Mutating a nanobody against a LysR family regulator

The surface covered by this nanobody, on a LysR family transcriptional regulator from Gammaproteobacteria, is mostly helical and mixes hydrophobic side chains with acidic and basic ones. All structures and binding effects described here were computed, not measured.

Target: MLANLEVKWLYDVIALEESRSFTLAAKARNISQSSFSRRIQSLEASLGFSIFDRSANPLQLTNRGKIFVGYARNMLDDMDFQISRIKGLNNTTQKIRIDAAPSLSVLITAGDHRRLHRP

Starting nanobody: QVQLQESGGGLVQAGGSLRLSCAVSGILVSKNAMYWYRQAPGKQRELVAIIFRFNASVYADSAKGRFTISRDNTKNTVYLQMDNLKPEDTAVYYCNALYNGEDYWGQGTQVTVSS

Predicted structure:
């Protein structure tokens, strides 16, 4: 199931929720409306449940859809946060010390690899 | 809680430009979609532009090519740059956010385009 989940589908589902329109969401994602609709259908097929109630006018989320969109936002936010931390390790050169340990190190730059303090 | 305050409206000649601002508190413009709507006298409120949380923007056909939505995350502020203004752009312009299933609106700012 999750092995075939594509990250771009998370952005698609959020764009559809935010615009409430397949046309506007497809435009925001720079693809045709038909391609956008197929990507949403592929996501729903991979999950095994519908996210959007297409019979509703205007377009609405299903209850499971509301829960999933919340998870999609959290997943993307966490990825952005963790990637930013990794970039900070590379950009935090040697001059900025890690004052508050703990740890240091942890991450950071030299020494033995077992200490998270380095990191 | 969530509060939106528009500013920057006024009177401008046709062909002119105007920049609207929306100061936001209670939510982060960097993490939420933000919207501009407008309402001309006697007409229904209509969407003008969306800026999505992932920084894509879309525009109503009437605004496309002339208006630009943007945001400044450090000031928590959303903008609408309006160029080549026409008398039919005369309306009250509203900033909007959708947060936790509820719509939040500013008080609106009047834009008047004279011929």
């Amino acid at each position: 199931m999750l092995a075939n989940l594509e990250v771009k589908w998370l952005y698609d589902v959020i764009a559809l929720e935010e615009s409430r329109s397949f046309t506007l969401a497809a435009k925001a994602r720079n693809i045709s409306q038909s391609s956008f609709s197929r990507r949403i259908q592929s996501l729903e097929a991979s999950l095994g449940f519908s996210i959007f109630d297409r019979s509703a006018n205007p377009l609405q989320l299903t209850n499971r859809g509301k829960i999933f969109v919340g998870y999609a936002r959290n997943m993307l936010d966490d990825m952005d946060f963790q990637i930013s931390r990794i970039k900070g390790l590379n950009n935090t050169t040697q001059k900025i010390r890690i004052d508050a340990a703990p740890s240091l190190s942890v991450l950071i730059t030299a020494g033995d690899h077992r200490r998270l303090h380095r990191p | 809680q969530v509060q939106l305050q528009e500013s920057g409206g006024g009177l401008v000649q046709a062909g002119g430009s105007l920049r609207l601002s929306c100061a936001v508190s209670g939510i982060l413009v960097s993490k939420n979609a933000m919207y501009w709507y407008r309402q001309a006298p006697g007409k229904q409120r209509e969407l003008v532009a969306i800026i999505f949380r992932f920084n894509a923007s879309v525009y109503a056909d009437s605004a496309k090519g002339r208006f630009t939505i943007s945001r400044d995350n450090t000031k928590n502020t959303v903008y609408l740059q309006m160029d080549n203004l026409k008398p039919e752009d005369t309306a009250v312009y509203y900033c909007n956010a959708l947060y936790n299933g509820e719509d939040y609106w500013g008080q609106g700012t009047q834009v008047t385009v004279s011929s």

Numbering runs sequentially along each chain. Mutations are always in the binder, and the residues they contact are the target's.

The first variant was Y35W+R53N+F54L. Tyr35 had hydrogen-bonded to the Glu18 backbone, Arg53 had touched Ile14 and paired with Asp77 near Arg73, and Phe54 had lain against Tyr11, Ala15 and Arg29. The prediction was for a far less potent binder than the starting design. No reliable placement emerged, perhaps because three contacts were disturbed together.

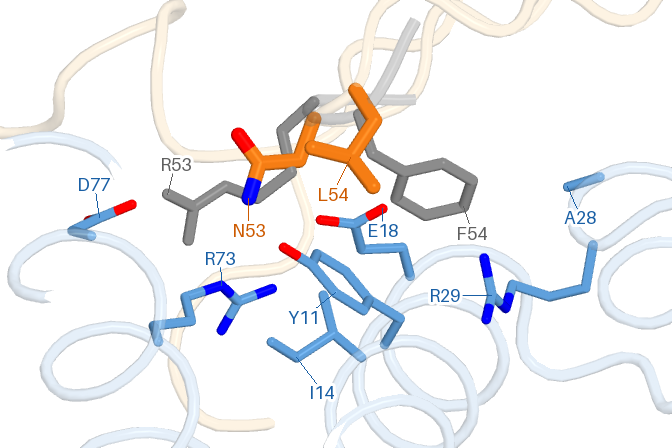
F54L and R53N near target Tyr11, Ile14, Arg73 and Asp77, with old side chains gray, new ones orange and target residues blue. In every panel, a dashed line is a polar contact in that particular model; the text goes by what most predictions agree on, which may be fewer bonds.

A33M+F54Y+L98P changed Phe54 again, along with Ala33, which rested on Glu18, and Leu98, which grazed Glu17 and Arg20. The modelled binder held the target far less firmly and had no dependable pose. Methionine may have crowded Glu18, or proline distorted CDR3.

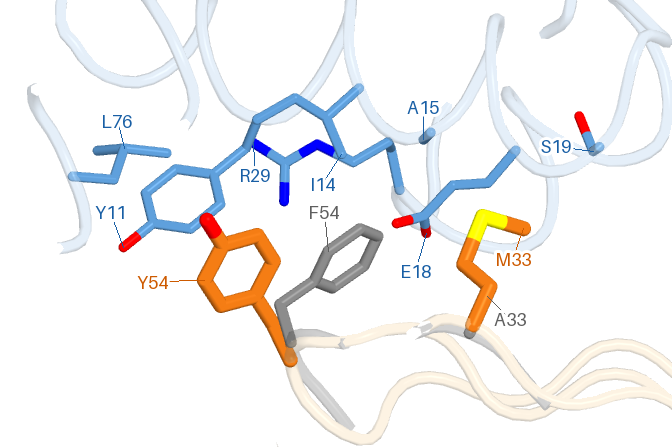
F54Y and A33M laid onto the earlier design's pose, near target Tyr11, Ala15 and Glu18.

G101S+E102Q altered two CDR3 residues with no lasting target contact. Predicted binding stayed about where it was. Neither replacement engaged the target, and neither was kept.

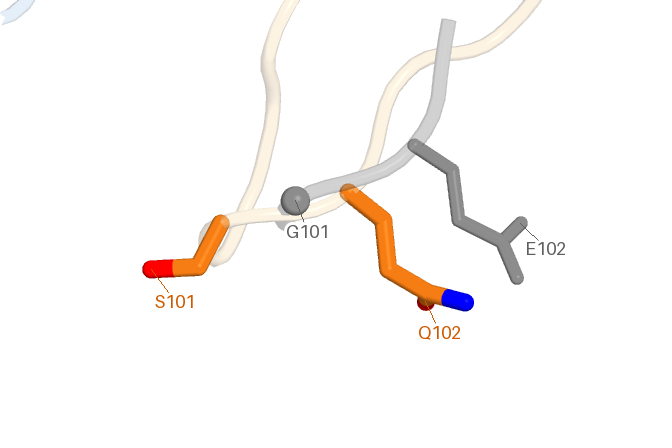
G101S and E102Q, with no target residue close enough to draw.

In F52W+A56I+Y59Q, Phe52 had covered Ala15, Glu18, Ser19 and Ala28, Ala56 had touched Ala28, and Tyr59 had been free. These mutations were expected to make the binder far less potent. It could not be placed with confidence, possibly because two larger side chains competed for room around Ala28.

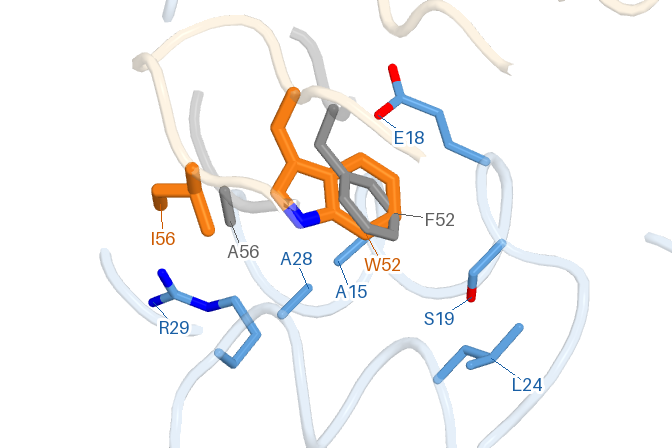
F52W and A56I near target Ala15, Glu18, Ser19 and Ala28.

Y35W+F52W+L98Q replaced both aromatics bordering Glu18 and the leucine skimming Glu17 and Arg20. The computed hold was far weaker, again without a credible pose. Two bulky indoles may not fit beside Glu18.

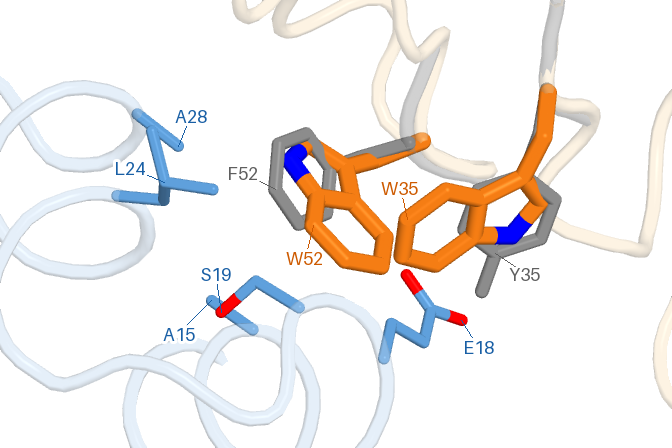
F52W and Y35W laid onto the earlier design's pose, near target Glu18 and Ser19.

F54W+Y59W+L98F enlarged the ring on Tyr11, Ala15 and Arg29, the unengaged Tyr59, and the leucine near Glu17 and Arg20. Predicted binding got worse. Trp54 reached Ile14 but left Arg29, Trp59 only brushed Leu24, and Phe98 found no steady partner. Phe52 also lost Ser19, suggesting that the added bulk unsettled the CDR2 fit.

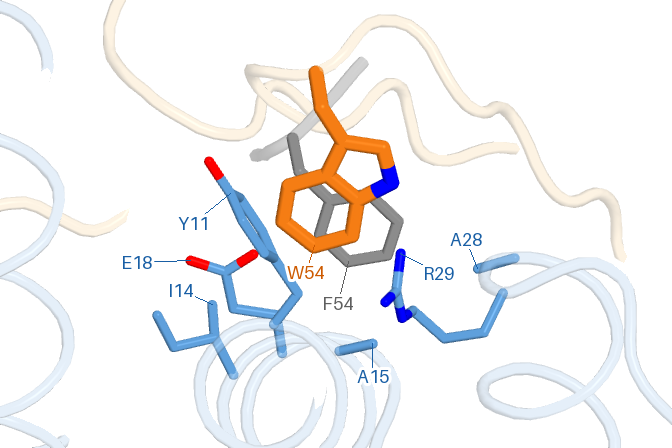
F54W near target Tyr11, Ile14, Ala15 and Arg29.

A33G+R53S+N55G trimmed Ala33 on Glu18, the noncontacting Asn55, and Arg53, which sat on Ile14 between Asp77 and Arg73. The binder was predicted to be far more potent, and all three mutations entered the running best. Ser53 hydrogen-bonded to Arg73 and Glu18, reaching the latter through its backbone too, while Gly33 hardly met Glu18. Phe54 gained Ile14 and Leu98 gained Arg20, although Ala56 left Ala28 and Val58 left Leu24. Removing a positive charge beside Arg73 plausibly outweighed the lost salt bridge, but the glycines may also have helped the loops settle.

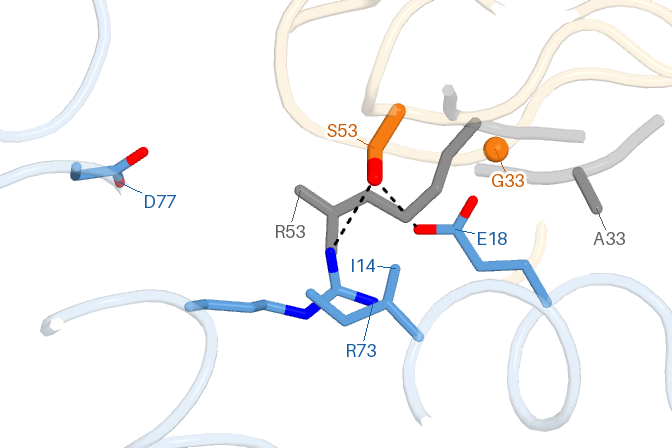
R53S and A33G near target Ile14, Glu18, Arg73 and Asp77.

G33R+V58W replaced the glycine at the edge of Glu18 and the valine on Lys27 and Ala28. The modelled binder held on far less firmly than the running best. No trustworthy pose remained, and either site may have been too tight for so large a residue.

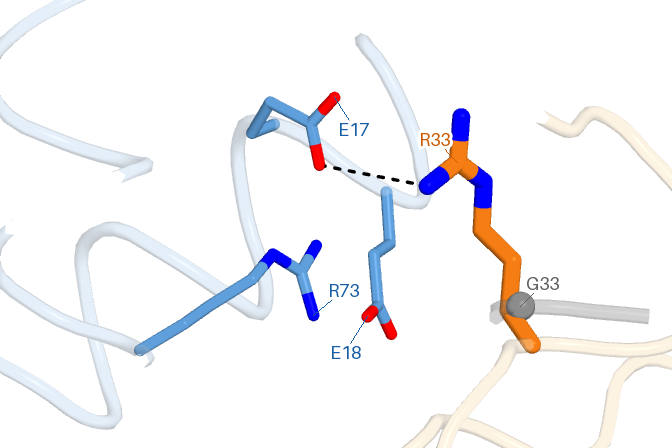
G33R near target Glu17, Glu18 and Arg73.

S30H+G33D+F52L changed the unengaged Ser30, Gly33 beside Glu18, and the ring spanning Ala15, Glu18, Ser19 and Ala28. Computed binding became far worse, with no settled placement. Aspartate could have repelled Glu18 while leucine covered less surface.

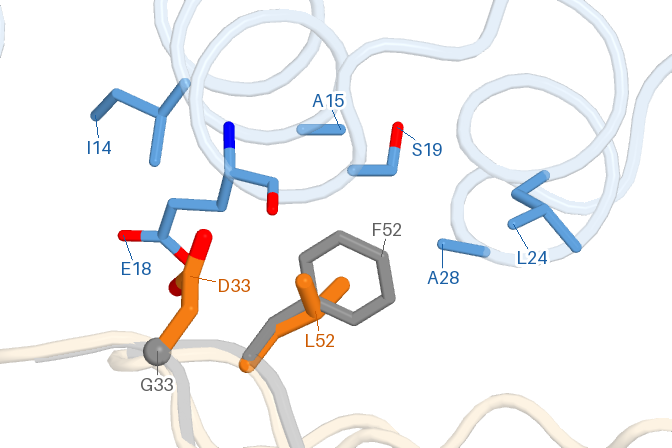
F52L and G33D laid onto the earlier design's pose, near target Ala15, Glu18 and Ala28.

In Y35R+G101S, Tyr35 had rested on Glu18 and bonded to its backbone, while Gly101 had no stable contact. The pair was predicted to raise potency, and both joined the running best. The pose shifted. Arg35 kept the backbone bond despite the nearby Arg20, Ser101 bonded to Glu17 and touched Lys66, and Leu98 moved from Arg20 onto Glu17 and Glu18. Ser101 had made no contact earlier, so its role probably depended on the new pose.

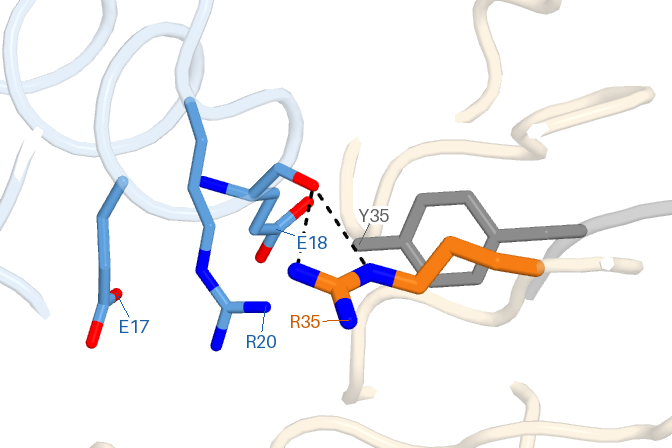
Y35R near target Glu17, Glu18 and Arg20.

L28V+S30W+S101T altered the noncontacting Leu28, Ser30 at the fringe of Asp112, and Ser101 on Glu17 and Lys66. The predicted hold was about as firm, and the running best stood. Val28 and Trp30 made no steady contact. Thr101 kept Lys66 and traded the Glu17 bond for packing against Leu61, apparently an even exchange.

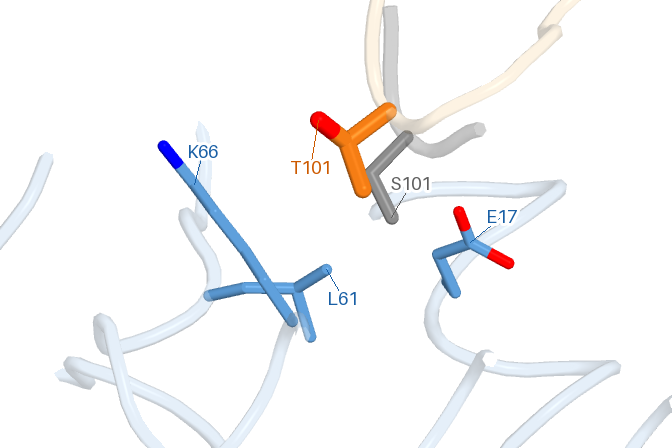
S101T near target Glu17, Leu61 and Lys66.

S53R+L98E+D103E changed the serine bridging Glu18 and Arg73, the leucine on Glu17 and Glu18, and Asp103, which formed a salt bridge with Arg20. Modelled binding worsened, and the pose moved. Arg53 regained Asp77 but again neighbored Arg73, and Phe54 lost Ile14. Glu98 took over Arg20 from position 103 but lay against Glu17. Each new salt bridge thus came with a like charge, which probably offset it.

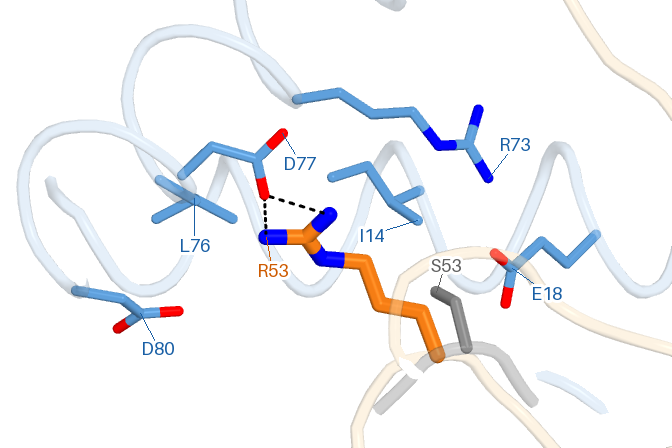
S53R near target Glu18, Arg73 and Asp77.

L28V+S30G+F52L combined the free Leu28 and the Ser30 near Asp112 with Phe52, central on Ala15, Glu18, Ser19 and Ala28. Predicted potency fell. Leu52 kept only Ala15 and Glu18, although binder Asp61 gained a salt bridge to Lys27. Since positions 28 and 30 had tolerated change and made no contact here, the missing ring was the likeliest cause.

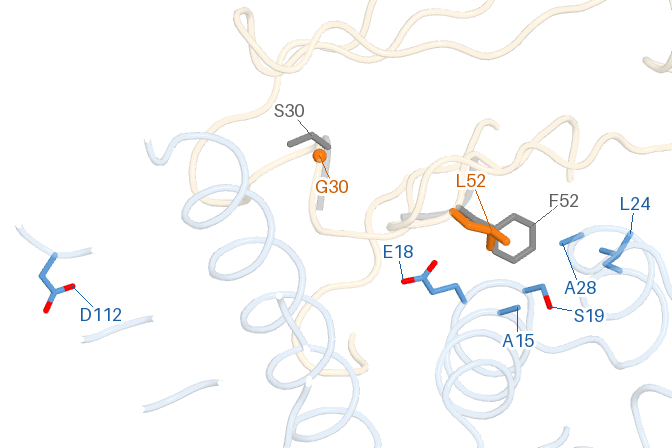
F52L and S30G near target Ala15, Ser19, Ala28 and Asp112.

S30L+F52L+Y59N made the same exchange at Phe52, also replacing Ser30 by Asp112 and Tyr59, which now grazed Leu24. The computed grip was weaker. Leu52 touched only Ala15, Leu30 had no partner, and a backbone hydrogen bond from Asn59 to Lys27 seemingly could not repay the lost packing.

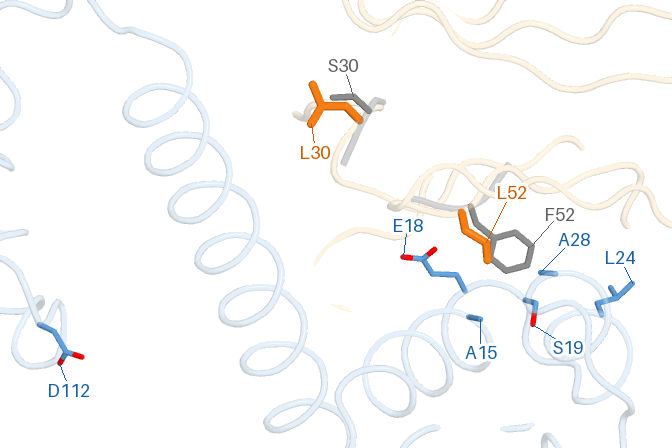
F52L and S30L near target Ala15, Glu18, Ala28 and Asp112.

In K31S+V58Y, Lys31 had lightly touched Arg73 and Asp77, and Val58 had sat against Leu24, Lys27 and Ala28. Predicted binding got far worse. Ser31 made a backbone bond to Arg73, while Tyr58 retained only Leu24. The ring may have fitted poorly where valine nestled, though losing the lysine near Asp77 could also have mattered.

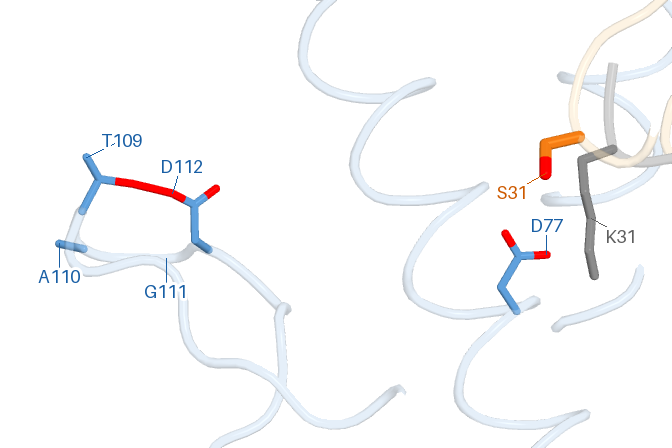
K31S near target Asp77 and Asp112.

R35Y+F52Y+S53R restored two starting residues and added a hydroxyl to Phe52. All three positions had contacted Glu18, with Ser53 also bonding to Arg73. The binder was expected to be far less potent. Tyr35 kept the backbone bond, and Tyr52 kept the ring's contacts while bonding to Ser19, but Arg53 again faced Arg73 as it paired with Asp77. Ile50 lost Ser19, Phe54 lost Ile14 and Leu98 lost Glu18, suggesting a looser fit overall.

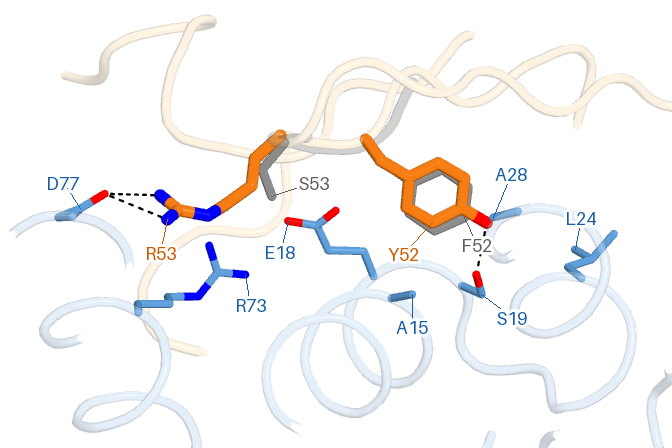
F52Y and S53R near target Glu18, Ser19, Arg73 and Asp77.

R35K+F54Y+V58A changed the arginine bonded to the Glu18 backbone, the ring on Tyr11, Ile14, Ala15 and Arg29, and the valine on Leu24, Lys27 and Ala28. The modelled hold was far less firm. In a shifted pose, Lys35 kept its bond, but Tyr54 lost Arg29 and Ala58 scarcely reached Leu24 and Ala28. Thinner packing probably outweighed the new contacts from binder Leu47, Ile50 and Asp61.

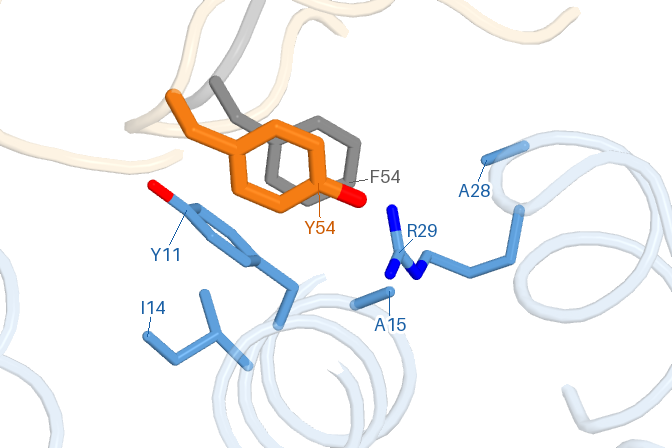
F54Y near target Tyr11, Ile14, Ala15 and Arg29.

The best design overall carried A33G+Y35R+R53S+N55G+G101S. It had a confidently modelled interface and was predicted to bind far better than the start.

Final nanobody: QVQLQESGGGLVQAGGSLRLSCAVSGILVSKNGMRWYRQAPGKQRELVAIIFSFGASVYADSAKGRFTISRDNTKNTVYLQMDNLKPEDTAVYYCNALYNSEDYWGQGTQVTVSS

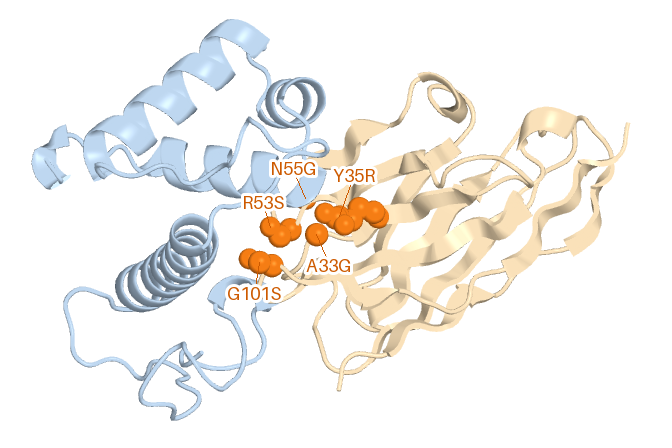
The final complex, with the target pale blue, the binder pale orange and side chains that differ from the start as orange spheres.

On this target, the predictions favor a compact hydrophobic CDR2 face: Phe52 over Ala15, Glu18, Ser19 and Ala28, Phe54 against Tyr11, Ile14, Ala15 and Arg29, Val58 on Leu24, Lys27 and Ala28, and Ile50 at Ser19. Around Glu18 they favor glycine at 33, arginine at 35 bonding to the target backbone, and a small neutral serine at 53 that also reaches Arg73. In CDR3 they favor Leu98 on Glu17 and Glu18, serine or threonine at 101 beside Lys66, and Asp103 paired with Arg20.

They disfavor replacing either phenylalanine, resizing Val58, putting bulk or charge at 33, and gaining a salt bridge at 53 or 98 at the price of a neighboring like charge. Because mutations always came in groups, these preferences remain inferences from combinations.